Nanobody substitutions against a tRNA-intron lyase

The target is the tRNA-intron lyase of Pleistophoridae, possibly a single domain of it: MNHQKKLIRIKSYLTAAGYEISDGIKYGTDLLIYTHDKNKVHAKYACLAYDKQSYLSVVAVQRVVNGAGKILIFGDVKDDEVVFWRVERLSKRNEGDRMSGDNGG

The starting nanobody, numbered sequentially rather than by an antibody scheme: QVQLVESGGGLVQAGGSLRLSCAASGRTFSYLAVGWFRQAPGKEREFVAVVSPSGGSTDYAHSVKGRFTISRDNAKNTVYLQMNSLKPEDTAVYYCAVNVLPDYFGRYSYWGQGTQVTVSS

The predicted pose of the binder on its target:
């Protein structure tokens, strides 16, 4: 699935789940996600549609996103289902989770 | 779309224990934060406990902290609520619900039908 089709699926899924969204280009991401009315709160998450981004590019985006007090997540479409996972700091225990989309399984 | 089914409710005497289960359909359950909520007759639904997608983070309502434990087994697509030292005020319908985001903050968008827990004195 190309990036733009994936992004359309992610947006539709978030809206159906009751989240408000806006573009995330200011932070180097695809989306910003709001837990409440976007006119009343700052976005809590910044989201990249997963596209096998390089480690270094993700580290750069994460610094910007975390510096703004936001949590960086990936969104993807796996077996026709939308999934999200957090981008976490690299450790031996979490190395397989930070970039892969296997956030607990 | 995820579907959730709670089980394990029943009648128990005060001081007793129950373990609730929340079974999910679909292969993406391990990406979802899961919460337990409860609603007693005539009251609003209230938060009970929450677990992160990985199981690495949990949080509890003050009224159940120390007595209830949330856990998950992602291989079985199941989340548990172990309820110990039960009190009559724990009597409620218990619901599991999921957040589609990989954190326990935010919206819980999909809910099970609930399982009744009744604690007699």

All structures and outcomes here are computed predictions, and none has been confirmed by experiment.

1. The first round changes binder Arg107, in CDR3, to Pro, and predicted affinity is lower. Arginine lies against target Gly18 and Tyr19, hydrogen bonds to the Gly18 backbone, and bonds to Tyr19 through its own backbone. Proline, which has no amide hydrogen to donate, rests only on target Thr35. The pose shifts, and binder Val100 leaves target Ala17. The starting design remains the parent, the design on which the next substitution is made.

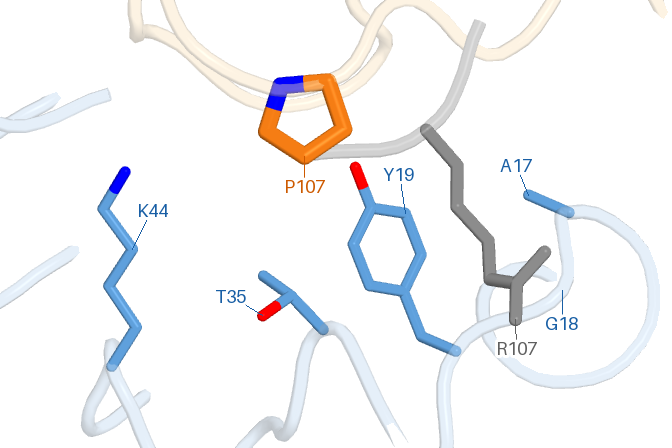
Binder Arg107 (old side chain, gray) to Pro (new, orange), with target residues including Gly18, Tyr19 and Thr35 in blue. Each close-up shows one of several predicted models, with close polar atoms joined by dashes; the text follows the consensus of the predictions, so the two can differ.

2. Changing binder Tyr110, in CDR3, to Glu sends computed binding sharply down. Tyrosine only grazes target Tyr13, and glutamate finds no lasting partner. The binder moves, and its Ser109 loses a hydrogen bond to the backbone of target Ala17. So large an effect from so marginal a contact suggests that the ring helps position the loop.

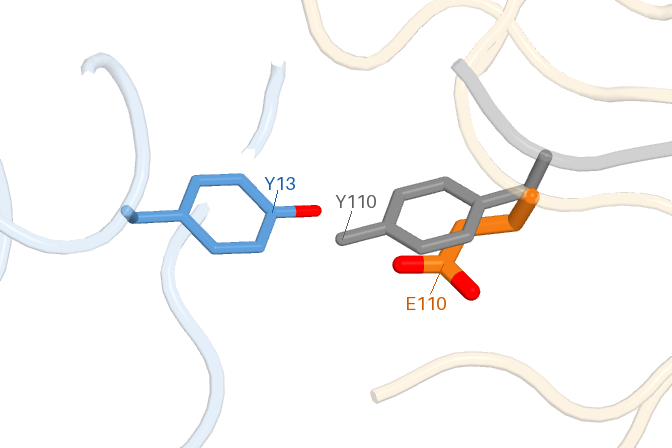
Binder Tyr110 to Glu, beside target Tyr13.

3. With Arg107 changed to Thr, the nanobody is far less likely to bind, by the model. The variant cannot be placed reliably, so its contacts are unknown. A short, branched side chain may be a poor substitute for arginine's reach along target Gly18 and Tyr19.

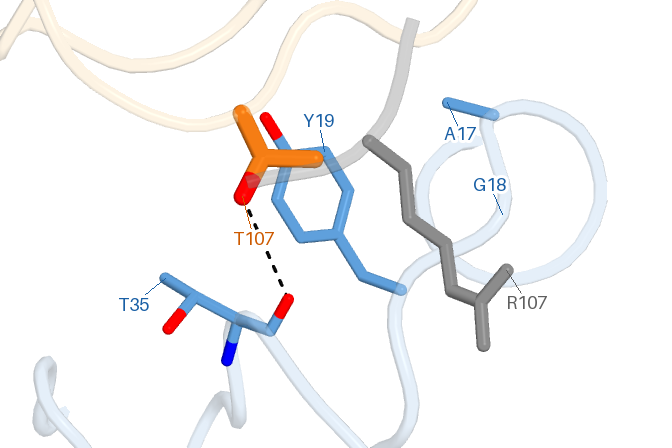
Binder Arg107 to Thr, with target Ala17, Gly18, Tyr19 and Thr35.

4. The substitution of binder Pro102 to Gly, in CDR3, is predicted to boost binding. Proline sits against target Ile73, Phe84, Trp85 and Arg86, whereas glycine holds no stable contact. The pose adjusts: binder Leu101 gains target Ile73, and binder Arg27 moves its salt bridge from target Asp79 to Glu81 and bonds to the Val82 backbone. Binder Thr28 stops packing against target Glu81 and Val83. Glycine's flexibility may let the neighbouring leucine settle further onto the hydrophobic surface. This variant becomes the parent.

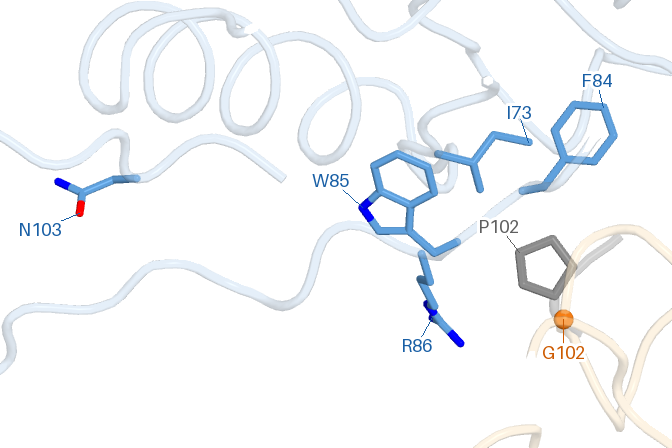
Binder Pro102 to Gly, with target Ile73, Phe84, Trp85 and Arg86.

5. Binder Phe105, in CDR3, goes to Tyr, and predicted affinity is higher. Either ring only brushes target Lys44, so direct contacts do not explain the benefit of the added hydroxyl. In CDR1, binder Thr28 returns to target Glu81 and Val83, while binder Arg27 gives up its salt bridge to target Glu81 and its bond to Val82. Tyr105 is carried forward.

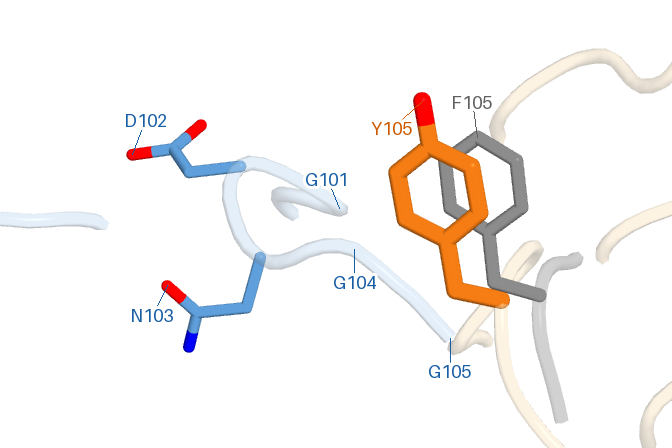
Binder Phe105 to Tyr, with the target segment from Gly101 to Gly105.

6. This round pairs binder Gly102 to His with Asp103 to Glu, and the design is predicted to bind much worse. In the parent, Gly102 scarcely reaches target Arg86, but Asp103 forms salt bridges with target Lys44 and Arg86 and both packs against and hydrogen bonds to Tyr45. No dependable pose emerges for the variant. Histidine could crowd the loop, or the longer acid could misplace its charge, but the two effects cannot be separated.

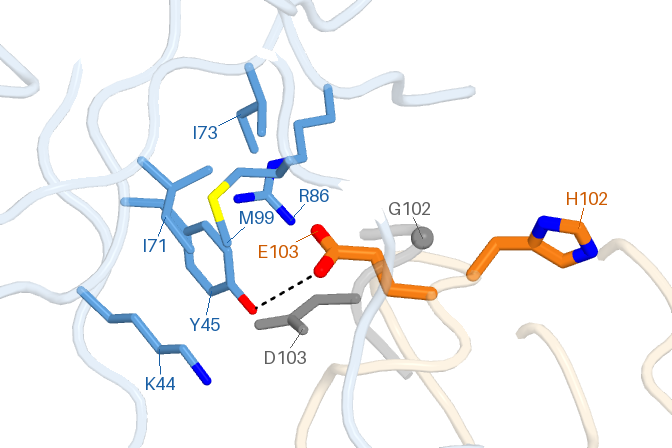
Binder Gly102 to His and Asp103 to Glu, with target residues including Lys44, Tyr45 and Arg86.

7. Binder Arg107 to Pro is tried on the current parent, and computed binding goes down. Proline contacts target Tyr19 and Thr35, but arginine's hydrogen bonds to the backbones of target Gly18 and Thr35 disappear, along with the bond from its own backbone to Tyr19. A new hydrogen bond between binder Thr28 and target Glu81 apparently does not compensate.

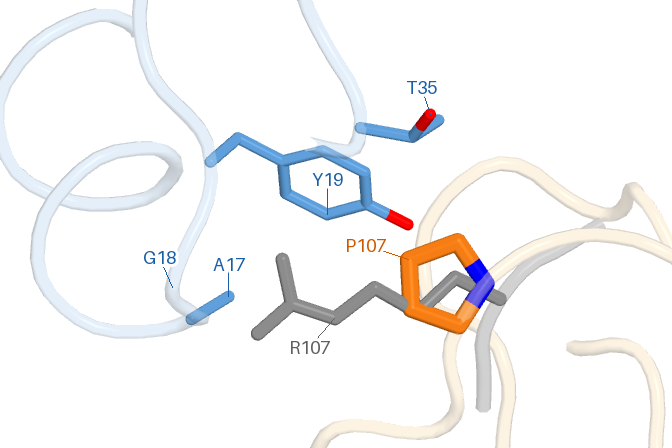
Binder Arg107 to Pro, with target Ala17, Gly18, Tyr19 and Thr35.

8. Together, binder Ser54 to Asp in CDR2 and Tyr104 to Leu in CDR3 make the design more likely to bind, by the model. Neither original residue holds a lasting contact; afterwards Asp54 just reaches target Asn103, and Leu104 still has no regular partner. Binder Arg107 gains packing against target Tyr19 and loses its bond to the Gly18 backbone. These small changes do not clearly explain the gain, and neither substitution can be credited alone. Both enter the parent.

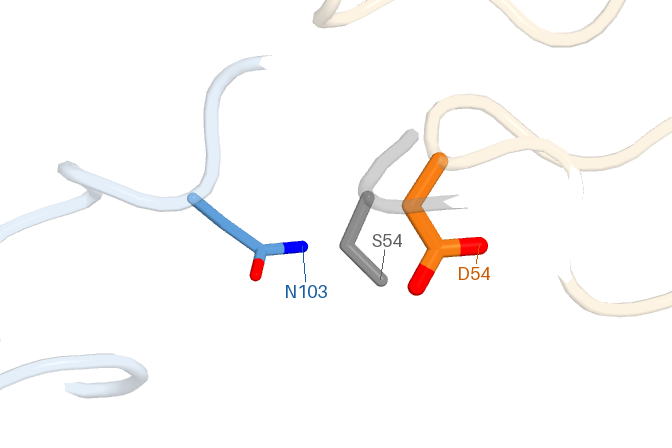
Binder Ser54 to Asp, beside target Asn103.

9. Reverting binder Asp54 to Ser and Tyr105 to Phe leaves predicted affinity far lower. In the parent, Asp54 lightly touches target Asn103 and the Tyr105 backbone hydrogen bonds to target Lys44; the variant has no trustworthy placement to compare. It differs from the round 4 design only by Leu104, which suggests that this leucine is no help on its own and may depend on Asp54, Tyr105 or both.

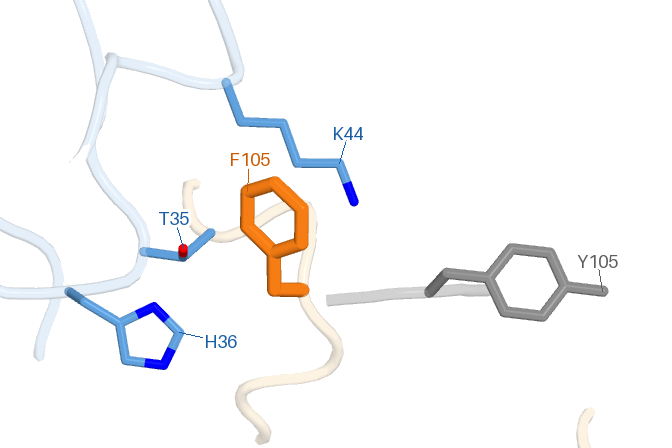
Binder Tyr105 to Phe, with the variant laid onto the parent's pose near target Thr35, His36 and Lys44.

10. Binder Tyr110 to Leu is predicted to diminish binding greatly. In this parent the tyrosine rests on target Ala17, while leucine keeps no steady hold on the target. The pose changes, bringing binder Phe47 and Val50 onto target Met99 and adding a bond from binder Thr28 to target Glu81. However, binder Tyr31 loses target Gly101, and the backbone of binder Arg107 loses its bond to target Tyr19. Hydrophobicity alone seems insufficient at position 110.

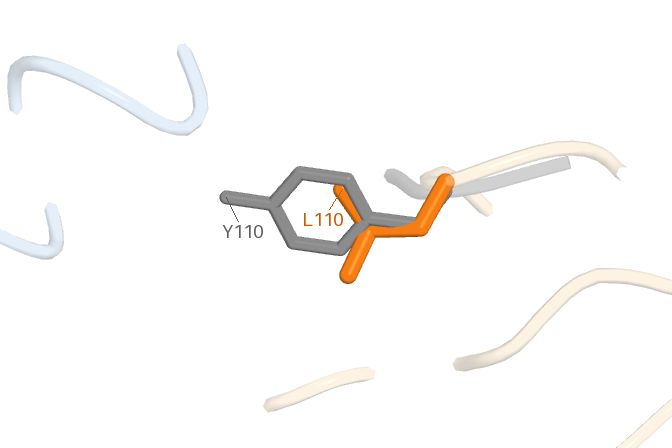
Binder Tyr110 to Leu, with the parent laid onto the variant's pose and no target residue near enough to draw.

11. When binder Tyr110 goes to Arg, the design is predicted to bind worse. Arginine gives up target Ala17 and only skims Tyr13. Binder Leu101 loses target Ile33, and binder Arg107 loses its packing on target Gly18 and its backbone bond to Tyr19, although binder Thr28 gains a bond to target Glu81. The penalty is smaller than with leucine, perhaps because arginine's flat end partly imitates a ring.

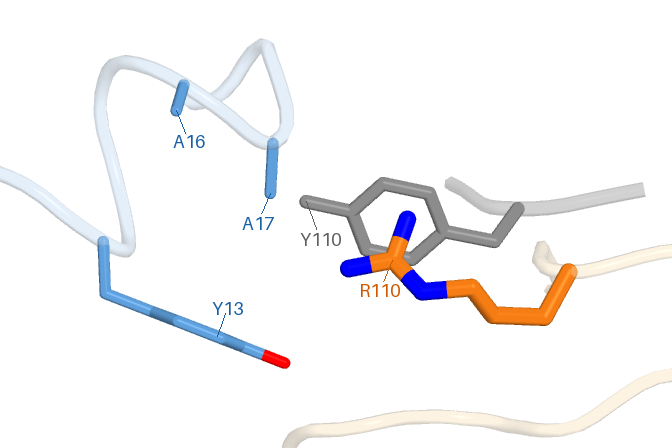
Binder Tyr110 to Arg, with target Tyr13, Ala16 and Ala17.

12. Binder Arg107 to Lys leaves computed binding essentially unchanged. Lysine keeps the packing against target Gly18 and Tyr19 and the backbone bond to Tyr19, but lacks arginine's bonds to the backbones of target Ala17 and Thr35. Those bonds therefore look dispensable, provided a long, positively charged residue preserves the rest. The parent keeps Arg107.

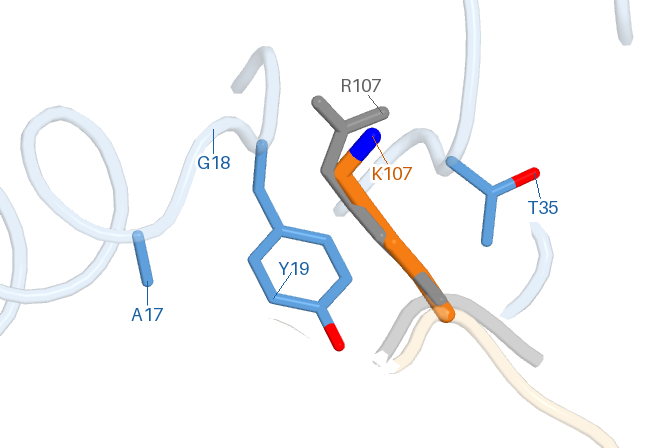
Binder Arg107 to Lys, with target Ala17, Gly18, Tyr19 and Thr35.

13. After binder Tyr110 is changed to Ile, predicted affinity is much lower. Isoleucine trades target Ala17 for a glancing contact with Tyr13. Binder Ser109 loses both its packing and its hydrogen bond at target Ala17, and binder Tyr31 no longer packs against target Gly101, though binder Arg107 gains a bond to the target's Gly18 backbone. As with Glu, Leu and Arg, the losses spread to other residues, consistent with tyrosine supporting its neighbours.

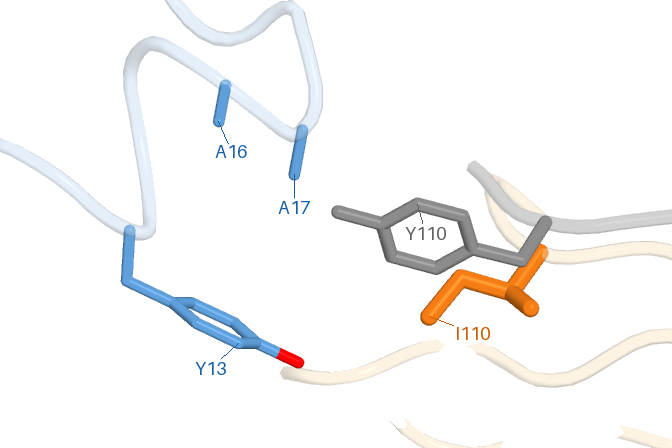
Binder Tyr110 to Ile, with target Tyr13, Ala16 and Ala17.

14. Changing binder Tyr31, in CDR1, to Asn makes the design less likely to bind, by the model. Tyrosine spans target Lys78, Val83, Trp85 and Gly101 and hydrogen bonds to the Gly101 backbone. Asparagine keeps only Val83, probably because it is too small to cover this surface. Binder Arg27 picks up target Tyr13, Glu81 and Val82, but binder Thr28 and Leu101 lose target Val83 and Ile33, respectively.

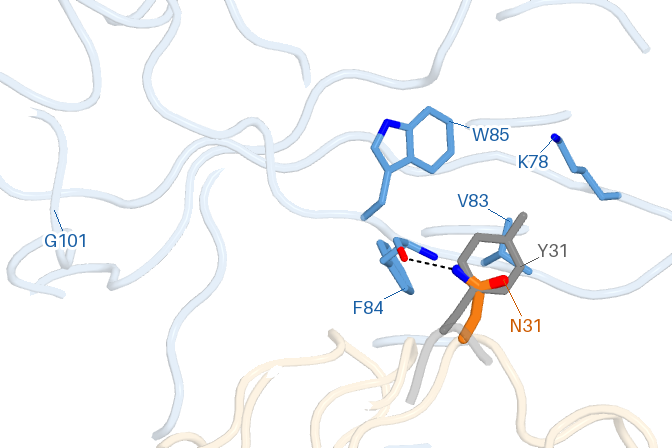
Binder Tyr31 to Asn, with target residues including Lys78, Val83, Trp85 and Gly101.

15. Binder Thr28 to Met and Tyr31 to Leu are made together in CDR1, and computed binding goes down steeply. Each new side chain contacts only target Val83. Position 28 loses target Glu81, and position 31 loses target Lys78, Trp85 and Gly101. Purely nonpolar side chains may suit this partly charged surface poorly, though the share due to each substitution is unknown.

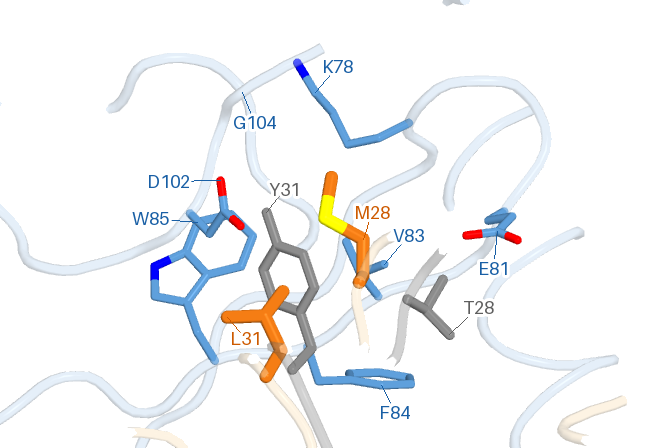
Binder Thr28 to Met and Tyr31 to Leu, with target residues including Lys78, Glu81, Val83 and Trp85.

16. With Ser109, in CDR3, changed to Trp, the nanobody is predicted to bind far worse. Serine fits against target Ala17 and hydrogen bonds to its backbone. Tryptophan spreads over target Ala17, Gly18 and Tyr19 without that bond, and appears to displace binder Arg107, which exchanges its Gly18 packing and Tyr19 bond for contact with target Thr35 and His36. Binder Asp103 also loses its salt bridge to target Arg86. The parent is retained.

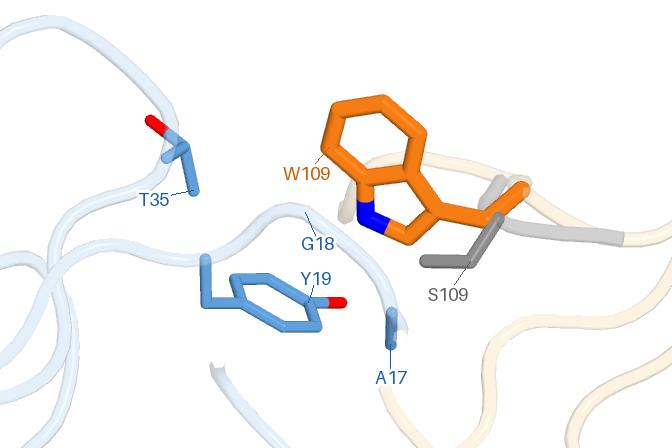
Binder Ser109 to Trp, with target Ala17, Gly18, Tyr19 and Thr35.

The best design is the parent from round 8, carrying Ser54 to Asp, Pro102 to Gly, Tyr104 to Leu and Phe105 to Tyr. Its interface is modelled with confidence, and its predicted affinity is far higher than that of the starting nanobody.

Its sequence is: QVQLVESGGGLVQAGGSLRLSCAASGRTFSYLAVGWFRQAPGKEREFVAVVSPDGGSTDYAHSVKGRFTISRDNAKNTVYLQMNSLKPEDTAVYYCAVNVLGDLYGRYSYWGQGTQVTVSS

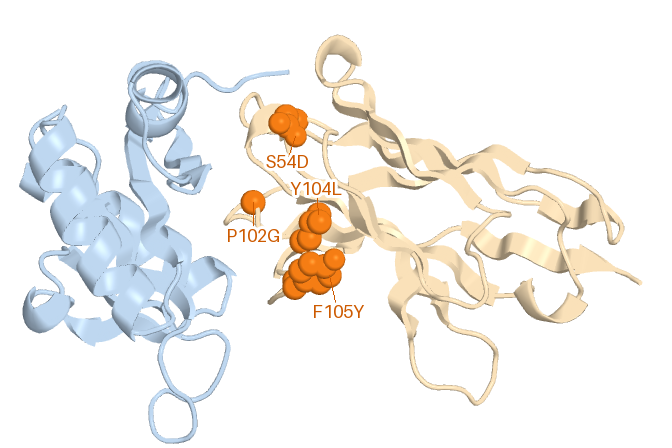
The whole final complex, with the target in pale blue, the binder in pale orange and the side chains that differ from the start as orange spheres.

The predictions favor a binder that engages this target mainly through CDR3, supported by CDR1. Binder Leu101 supplies a hydrophobic side chain for target Tyr19, Ile33, Tyr45, Ile73 and Phe84, and binder Asp103 supplies an acid for target Lys44, Tyr45 and Arg86. Neither is substituted alone, so their importance is inferred from contacts. Between them, flexible Gly102 is preferred to proline. Along target Ala17 to Tyr19, the favored binder residues are Arg or Lys at 107, a small hydrogen-bonding Ser at 109 and an aromatic Tyr at 110.

In CDR1, the predictions favor the broad, hydroxyl-bearing ring of Tyr31 across target Lys78, Val83, Trp85 and Gly101, while binder Arg27 and Thr28 meet the target's acidic Asp79 and Glu81. Binder Asp54, Leu104 and Tyr105 are best kept together, despite their sparse contacts. The model disfavors Pro or Thr at 107, bulk at 109, nonaromatic replacements at 31 and 110, and His102 combined with Glu103. New contacts deserve particular caution when they come at the cost of the hydrogen bond from the backbone of binder position 107 to target Tyr19, whose loss repeatedly accompanies lower predicted affinity.